Client: The target is a DUF1540 domain-containing protein from Cellulomonas: MSTLAELPPVASCSVDGCSYNDHHSCHAAAITVGGTGDAQCATFIPLSAKGGLDKVVSHVGACQRQDCQHNAHLECGADSIRVGAGHDLADCLTFAPR

The starting binder is a nanobody: QVKLQESGGGLVQPGESLTLSCAVSVRIEIFHAMGWYRQAPGKQREMVASIFSNGATAYLDSVKGRFTVSRDNTKNTVKLQMNSLKPEDTAIYYCNAAKATLGNFSRYWGQGTQVTVSS

Predicted starting complex, target first:
């Protein structure tokens, strides 16, 4: 059974408007990458409330983008990912099409 | 029904400025993110500038320092100040607003306004 430490971390997230963002770190327990156009962080949410776990650096828990070369079994095989503005607000900037 | 209407597009010369405005039919305080996207012919639509309810902004790298997004809650408008315009900024510009729901967004789009930068 894999642990969260074995999943790729979100090395940085530049989406300062996200409730889980603090100093370019994601504090959600894990994120899902999805989207039909750009690969996007589907966990992104810009509420006025702050969220997440104080001492957690998030990991990619699932990835729906089977067209990404890093995707294996709907999980991410990259060493880490970055999230930020791309063609949309909260893109997976590590996405690499097959 | 939420309606967004862009204005302020036009034809300008390189180096000139334009201000785009987006009039919104409801109070804009209900949206958690608002901003501007653009699409040039044959290209994918891309985020240009966004402003979040907490006041944070995000910009496309190629427009940082030249474009400024702002909102006016009293007038229910979102504006994009575009300075030092370049031919590569030529596109249809769309206003966008997003309202967060439990675990997702609803997104609303205007019909677009053309910005053309030519010599």

Consultant: All structures and binding effects here are computed, and confirming them would take experiments.

Client: The first step is Arg107→Tyr in the binder's CDR3, numbering sequentially along each chain. The arginine forms a salt bridge with target Asp88. Is the variant predicted to be the better binder?

Consultant: No, it is predicted to be far worse, and no reliable binding mode emerges. Tyrosine has no positive charge to offer the aspartate, which probably costs the binder an anchor.

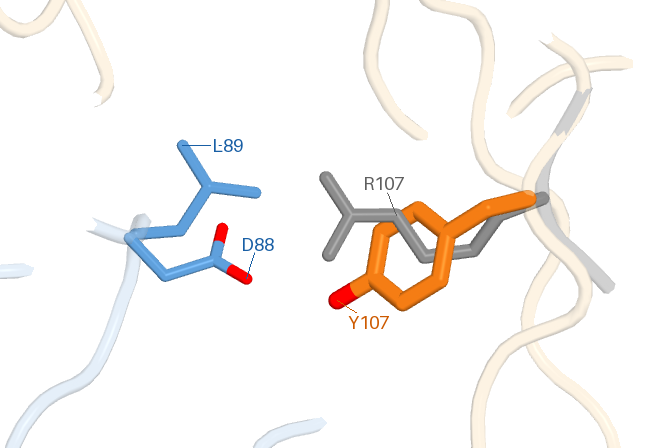
Arg107→Tyr is laid onto the earlier design's pose, with the old side chain in gray, the new one in orange, and target Asp88 and Leu89 in blue. Dashes in these pictures mark polar contacts in a single prediction; the text counts only contacts that most of the models share.

Client: Binder Ala56, in CDR2, rests against target Asp16. Is Ala56→Leu expected to increase affinity?

Consultant: No, a large decrease is expected, and the binder's placement becomes uncertain. Leucine may be too bulky and greasy to sit beside that charged loop residue.

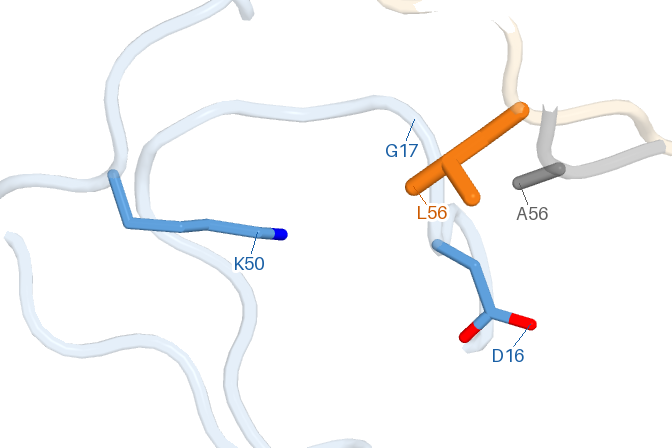
Ala56→Leu is shown with target Asp16, Gly17 and Lys50.

Client: In CDR1, binder His32 lies against target Pro46 and Leu47. Is His32→Gly an upgrade over the baseline?

Consultant: Yes, it's a predicted upgrade, and it joins the baseline. Glycine only grazes target Pro46, which now meets binder Ala33 and loses contact with binder Phe52. Removing the histidine ring may let this target loop settle more comfortably against CDR1.

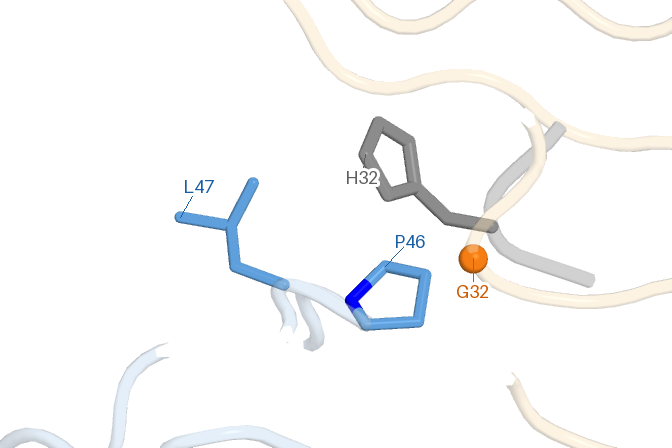
His32→Gly is shown with target Pro46 and Leu47.

Client: With Gly32 in place, take Arg107→Tyr again, replacing the salt-bridge partner of target Asp88. Does it come out as the better binder?

Consultant: No, it is again predicted to be much worse, with no dependable arrangement of the two proteins. The gain in CDR1 apparently cannot make up for the missing charge.

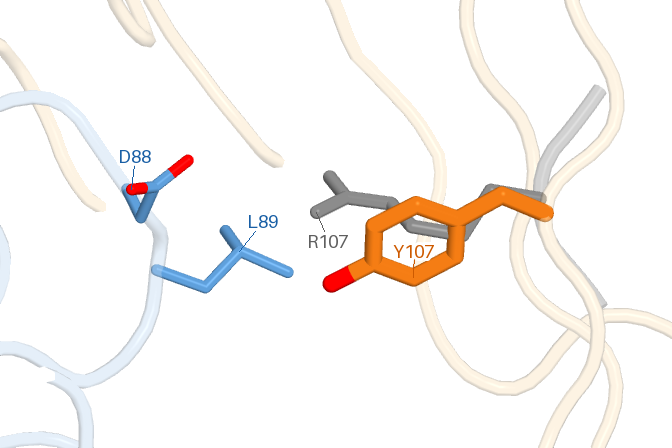
Arg107→Tyr is shown with target Asp88 and Leu89.

Client: And Ala56→Leu on this baseline, where the alanine touches target Asp16? Should affinity rise?

Consultant: No, a steep drop is expected, and the model again cannot place the binder with confidence. A poor fit on both backgrounds suggests a local problem with leucine.

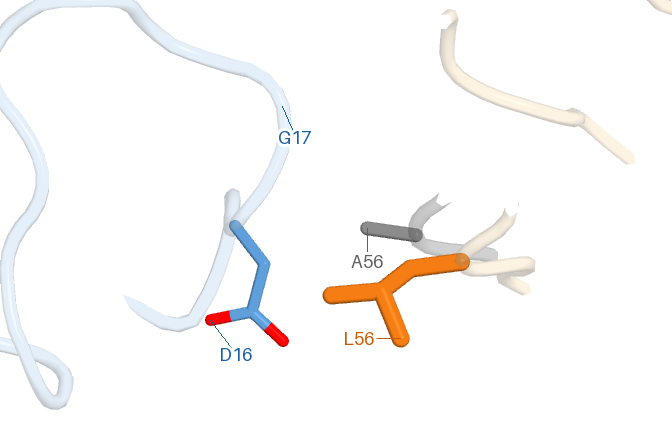
Ala56→Leu is shown with target Asp16 and Gly17.

Client: Binder Ala98, in CDR3, has no consistent contact with the target. Is Ala98→Ile an upgrade?

Consultant: Yes, it's predicted to be one, so the baseline now carries Gly32 and Ile98. Isoleucine reaches target Pro46, while binder Phe105 loses its contact with that proline. The larger hydrophobic side chain plausibly fills space that alanine leaves empty.

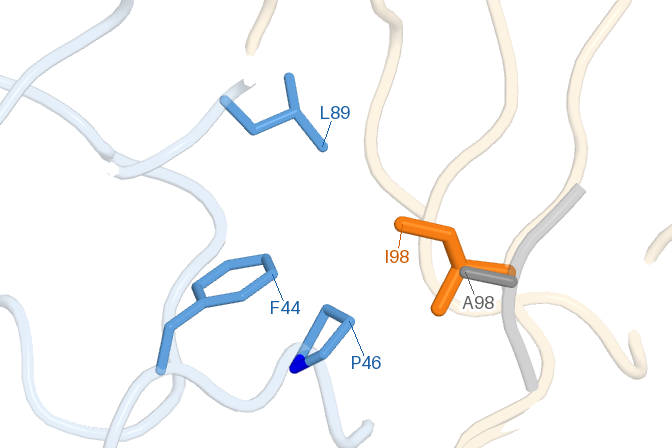
Ala98→Ile is shown with target Phe44, Pro46 and Leu89.

Client: In this baseline, the CDR2 residue Phe52 nestles against target Val15, Gly17, Phe44, Pro46 and Leu89. Is the Phe52→Pro variant predicted to bind better?

Consultant: No, far worse, and the modelled complex is unreliable. Proline cannot span that largely nonpolar patch as an aromatic ring does, and it may also distort the CDR2 backbone.

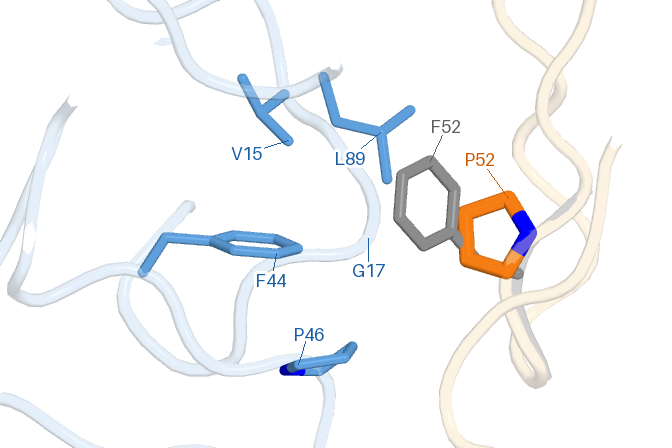
Phe52→Pro is laid onto the earlier design's pose, with target Val15, Gly17, Phe44, Pro46 and Leu89.

Client: Is Phe52→Asn, facing that same patch, expected to raise affinity?

Consultant: No, a large decrease is expected, with no convincing bound structure. Asparagine is smaller and polar, so it likely covers the patch poorly. Losing the ring seems damaging even without proline's backbone constraints.

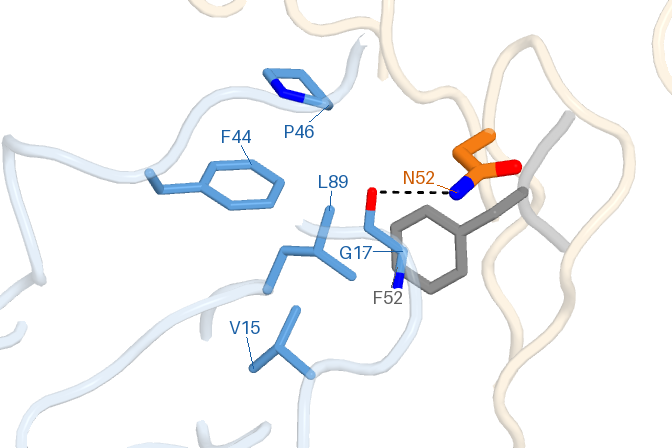
Phe52→Asn is shown with target Val15, Gly17, Phe44, Pro46 and Leu89.

Client: Binder Phe105, in CDR3, leans on target Phe44. Does Phe105→Tyr improve on the baseline?

Consultant: No, it's a sideways move in the predictions, and phenylalanine stays. Tyrosine keeps the contact with target Phe44. The shared ring probably does the work, with the hydroxyl adding no evident benefit.

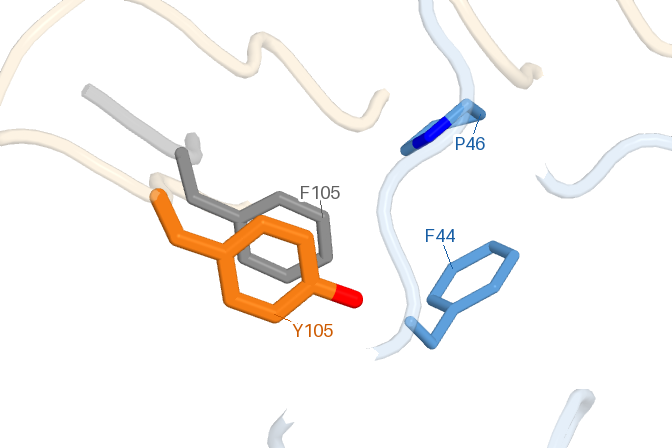
Phe105→Tyr is shown with target Phe44 and Pro46.

Client: Binder Ile98 sits against target Pro46. Does Ile98→Leu make the better binder?

Consultant: No, the two are predicted to be comparable, so isoleucine remains. Leucine only brushes target Phe44 and Leu89. Since it does as well without the proline contact, hydrophobic bulk may matter more here than any particular partner.

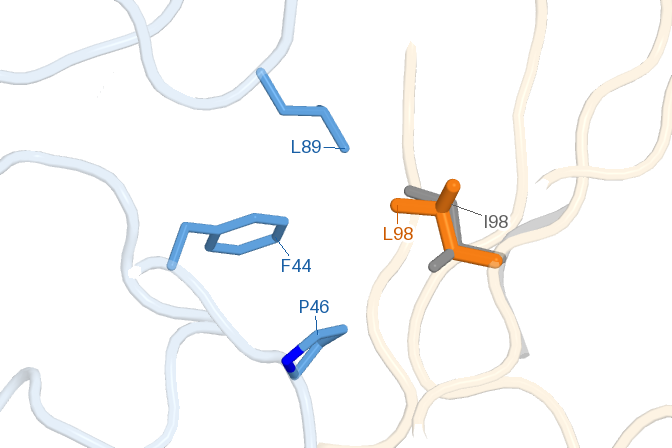
Ile98→Leu is shown with target Phe44, Pro46 and Leu89.

Client: Would Arg107→Lys, at the salt bridge to target Asp88, be expected to increase affinity?

Consultant: No real change is expected, and the baseline keeps arginine. Lysine forms the salt bridge too. Set beside tyrosine, this suggests that a positive charge on a long side chain matters more than arginine's exact shape.

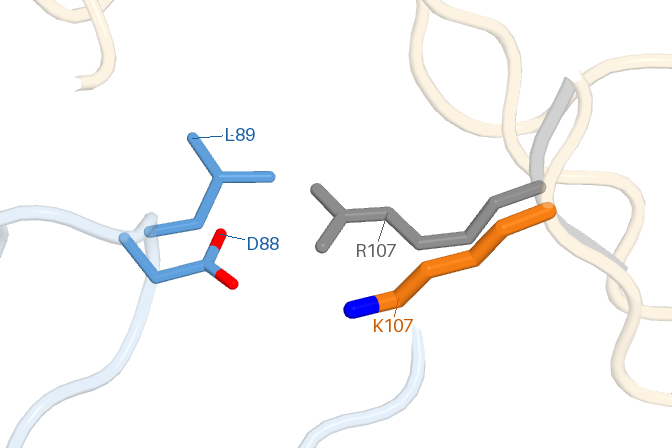
Arg107→Lys is shown with target Asp88 and Leu89.

Client: Binder Thr101, in CDR3, makes no lasting contact with the target. Is Thr101→Val an upgrade?

Consultant: No, it's predicted to be about level, and it isn't adopted. Valine finds no regular partner either. Trading a hydroxyl for a methyl group presumably matters little where neither engages the target.

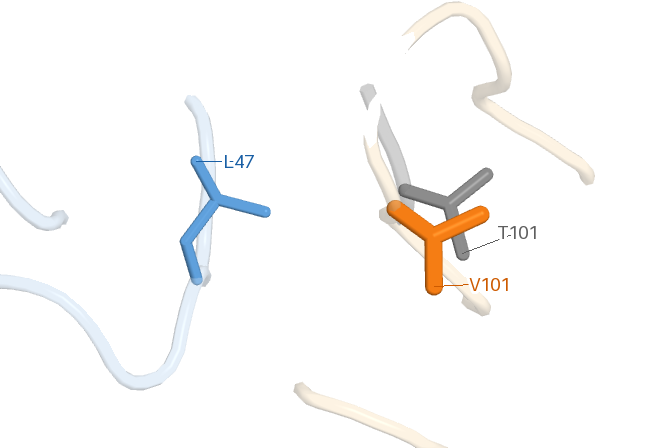
Thr101→Val is shown with target Leu47.

Client: Next is Phe52→Met, replacing the ring that touches target Val15, Gly17, Phe44, Pro46 and Leu89. Is this variant predicted to be better?

Consultant: No, it is predicted to be far worse. Methionine retains only target Gly17 and Leu89, and a new contact between binder Ser50 and that leucine doesn't compensate. Hydrophobicity alone seems insufficient: the patch appears to need a broad, rigid ring.

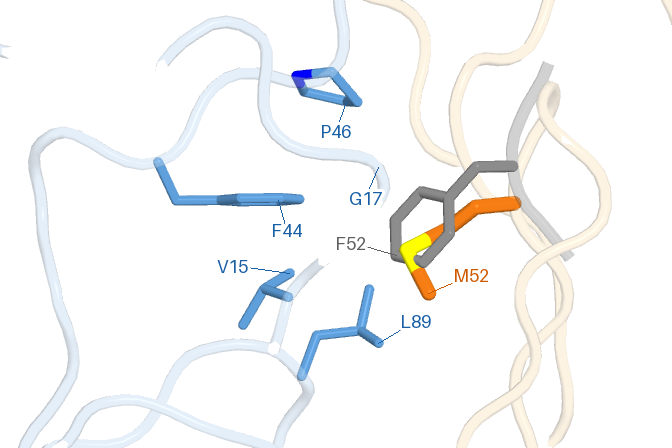
Phe52→Met is shown with target Val15, Gly17, Phe44, Pro46 and Leu89.

Client: Binder Ala33, in CDR1, lightly touches target Pro46 and Leu89 in the baseline. Should Ala33→Thr strengthen binding?

Consultant: No, a marked weakening is expected. Threonine presses against target Leu89, while binder Phe52 loses its own contact with that leucine. The branched side chain may be crowding out a more valuable interaction.

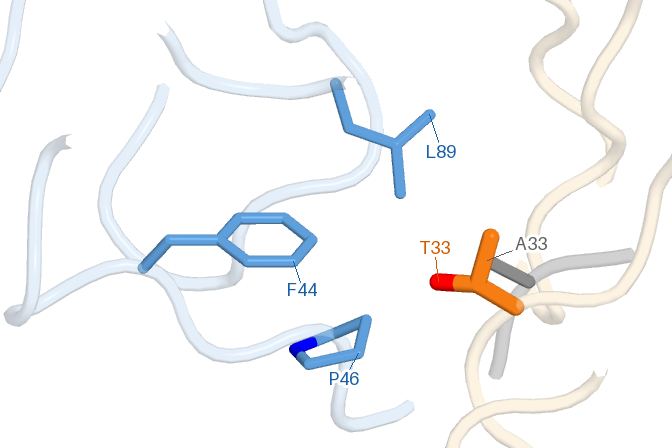
Ala33→Thr is shown with target Phe44, Pro46 and Leu89.

Client: Binder Gly32 just skims target Pro46. Is Gly32→Ala a move up from the baseline?

Consultant: No, it's a large predicted downgrade. Both the new alanine and binder Phe105 contact target Pro46, but binder Ala100 loses target Ile45. Even a methyl group may shift the target loop, or CDR1 may need glycine's backbone freedom. Either reading fits glycine's advantage over histidine.

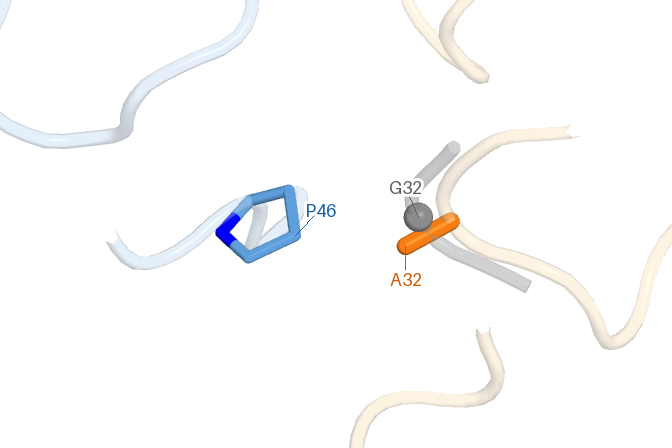
Gly32→Ala is shown with target Pro46.

Client: Binder Ser53, in CDR2, has no persistent partner on the target. Is the Ser53→Ile variant predicted to be the better binder?

Consultant: Yes, it is predicted to be better, and Ile53 joins Gly32 and Ile98 in the baseline. Isoleucine lies against target Leu47 and Ser48. It probably extends the interface by covering nonpolar surface that serine is too small and polar to use.

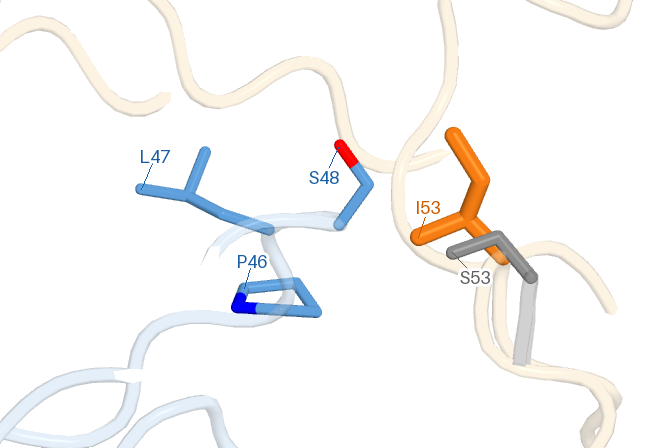
Ser53→Ile is shown with target Pro46, Leu47 and Ser48.

Client: On that baseline, binder Arg107 still pairs with target Asp88. Is Arg107→Gln expected to increase affinity?

Consultant: No, a large decrease is expected. Glutamine makes no stable contact, and binder Tyr37, in the framework, loses both its hydrogen bond and its packing with target Asp88. A neutral polar group apparently cannot replace the charge, which may also hold the aspartate in place for Tyr37.

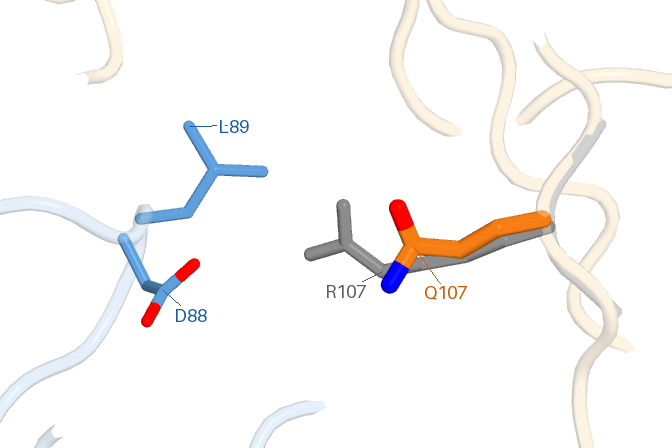
Arg107→Gln is shown with target Asp88 and Leu89.

Client: Is Ala56→Thr an upgrade, at the spot where the binder's alanine meets target Asp16?

Consultant: No, it's predicted to be a sideways move, and alanine stays. Threonine keeps the contact with target Asp16. Being compact and partly polar, it seems to fit where leucine does not.

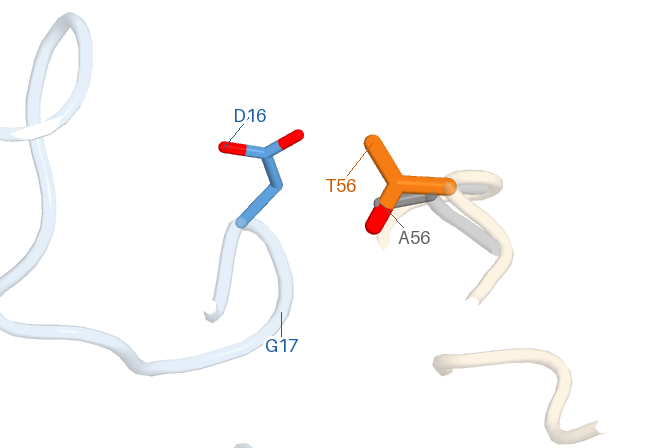
Ala56→Thr is shown with target Asp16 and Gly17.

Client: Which design is best overall?

Consultant: The one carrying His32→Gly, Ala98→Ile and Ser53→Ile. It is predicted to bind far better than the starting nanobody, with a confidently modelled interface.

Its sequence is: QVKLQESGGGLVQPGESLTLSCAVSVRIEIFGAMGWYRQAPGKQREMVASIFINGATAYLDSVKGRFTVSRDNTKNTVKLQMNSLKPEDTAIYYCNAIKATLGNFSRYWGQGTQVTVSS

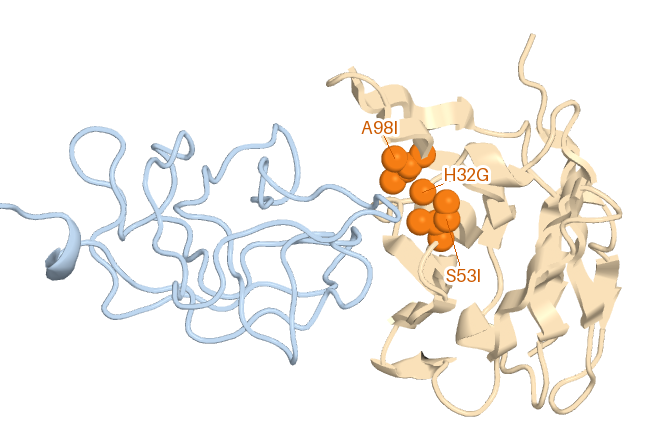
The whole final complex is shown with the target in pale blue, the binder in pale orange, and the side chains that differ from the start as orange spheres.

Client: So what does this target want from a binder?

Consultant: The predictions favor two anchors on the target's loops. One is a positive charge at binder position 107, arginine or lysine, paired with target Asp88 and supported by binder Tyr37. The other is phenylalanine at binder position 52, covering target Gly17, Phe44 and Leu89.

Around these, they favor glycine at binder position 32 and alanine at 33 beside target Pro46, isoleucine at 53 against target Leu47 and Ser48, and alanine or threonine at 56 beside target Asp16. Binder position 105 takes phenylalanine or tyrosine against target Phe44. Position 98 suits isoleucine or leucine, although Ile98 has no firm target contact in the final model, so its benefit may be indirect.

Other modelled contacts go untested by mutation. In the binder's framework, Gln44 hydrogen-bonds to target Asp38, while Gln44, Glu46 and Met47 all meet target His87, the methionine through a backbone hydrogen bond. Binder Asn54 hydrogen-bonds to the backbone of target Asp16, and binder Ala100 rests on target Ile45.

The predictions argue against removing the binder's charge at 107 or its ring at 52, adding bulk at 32 or 33, and placing a large hydrophobic side chain at 56.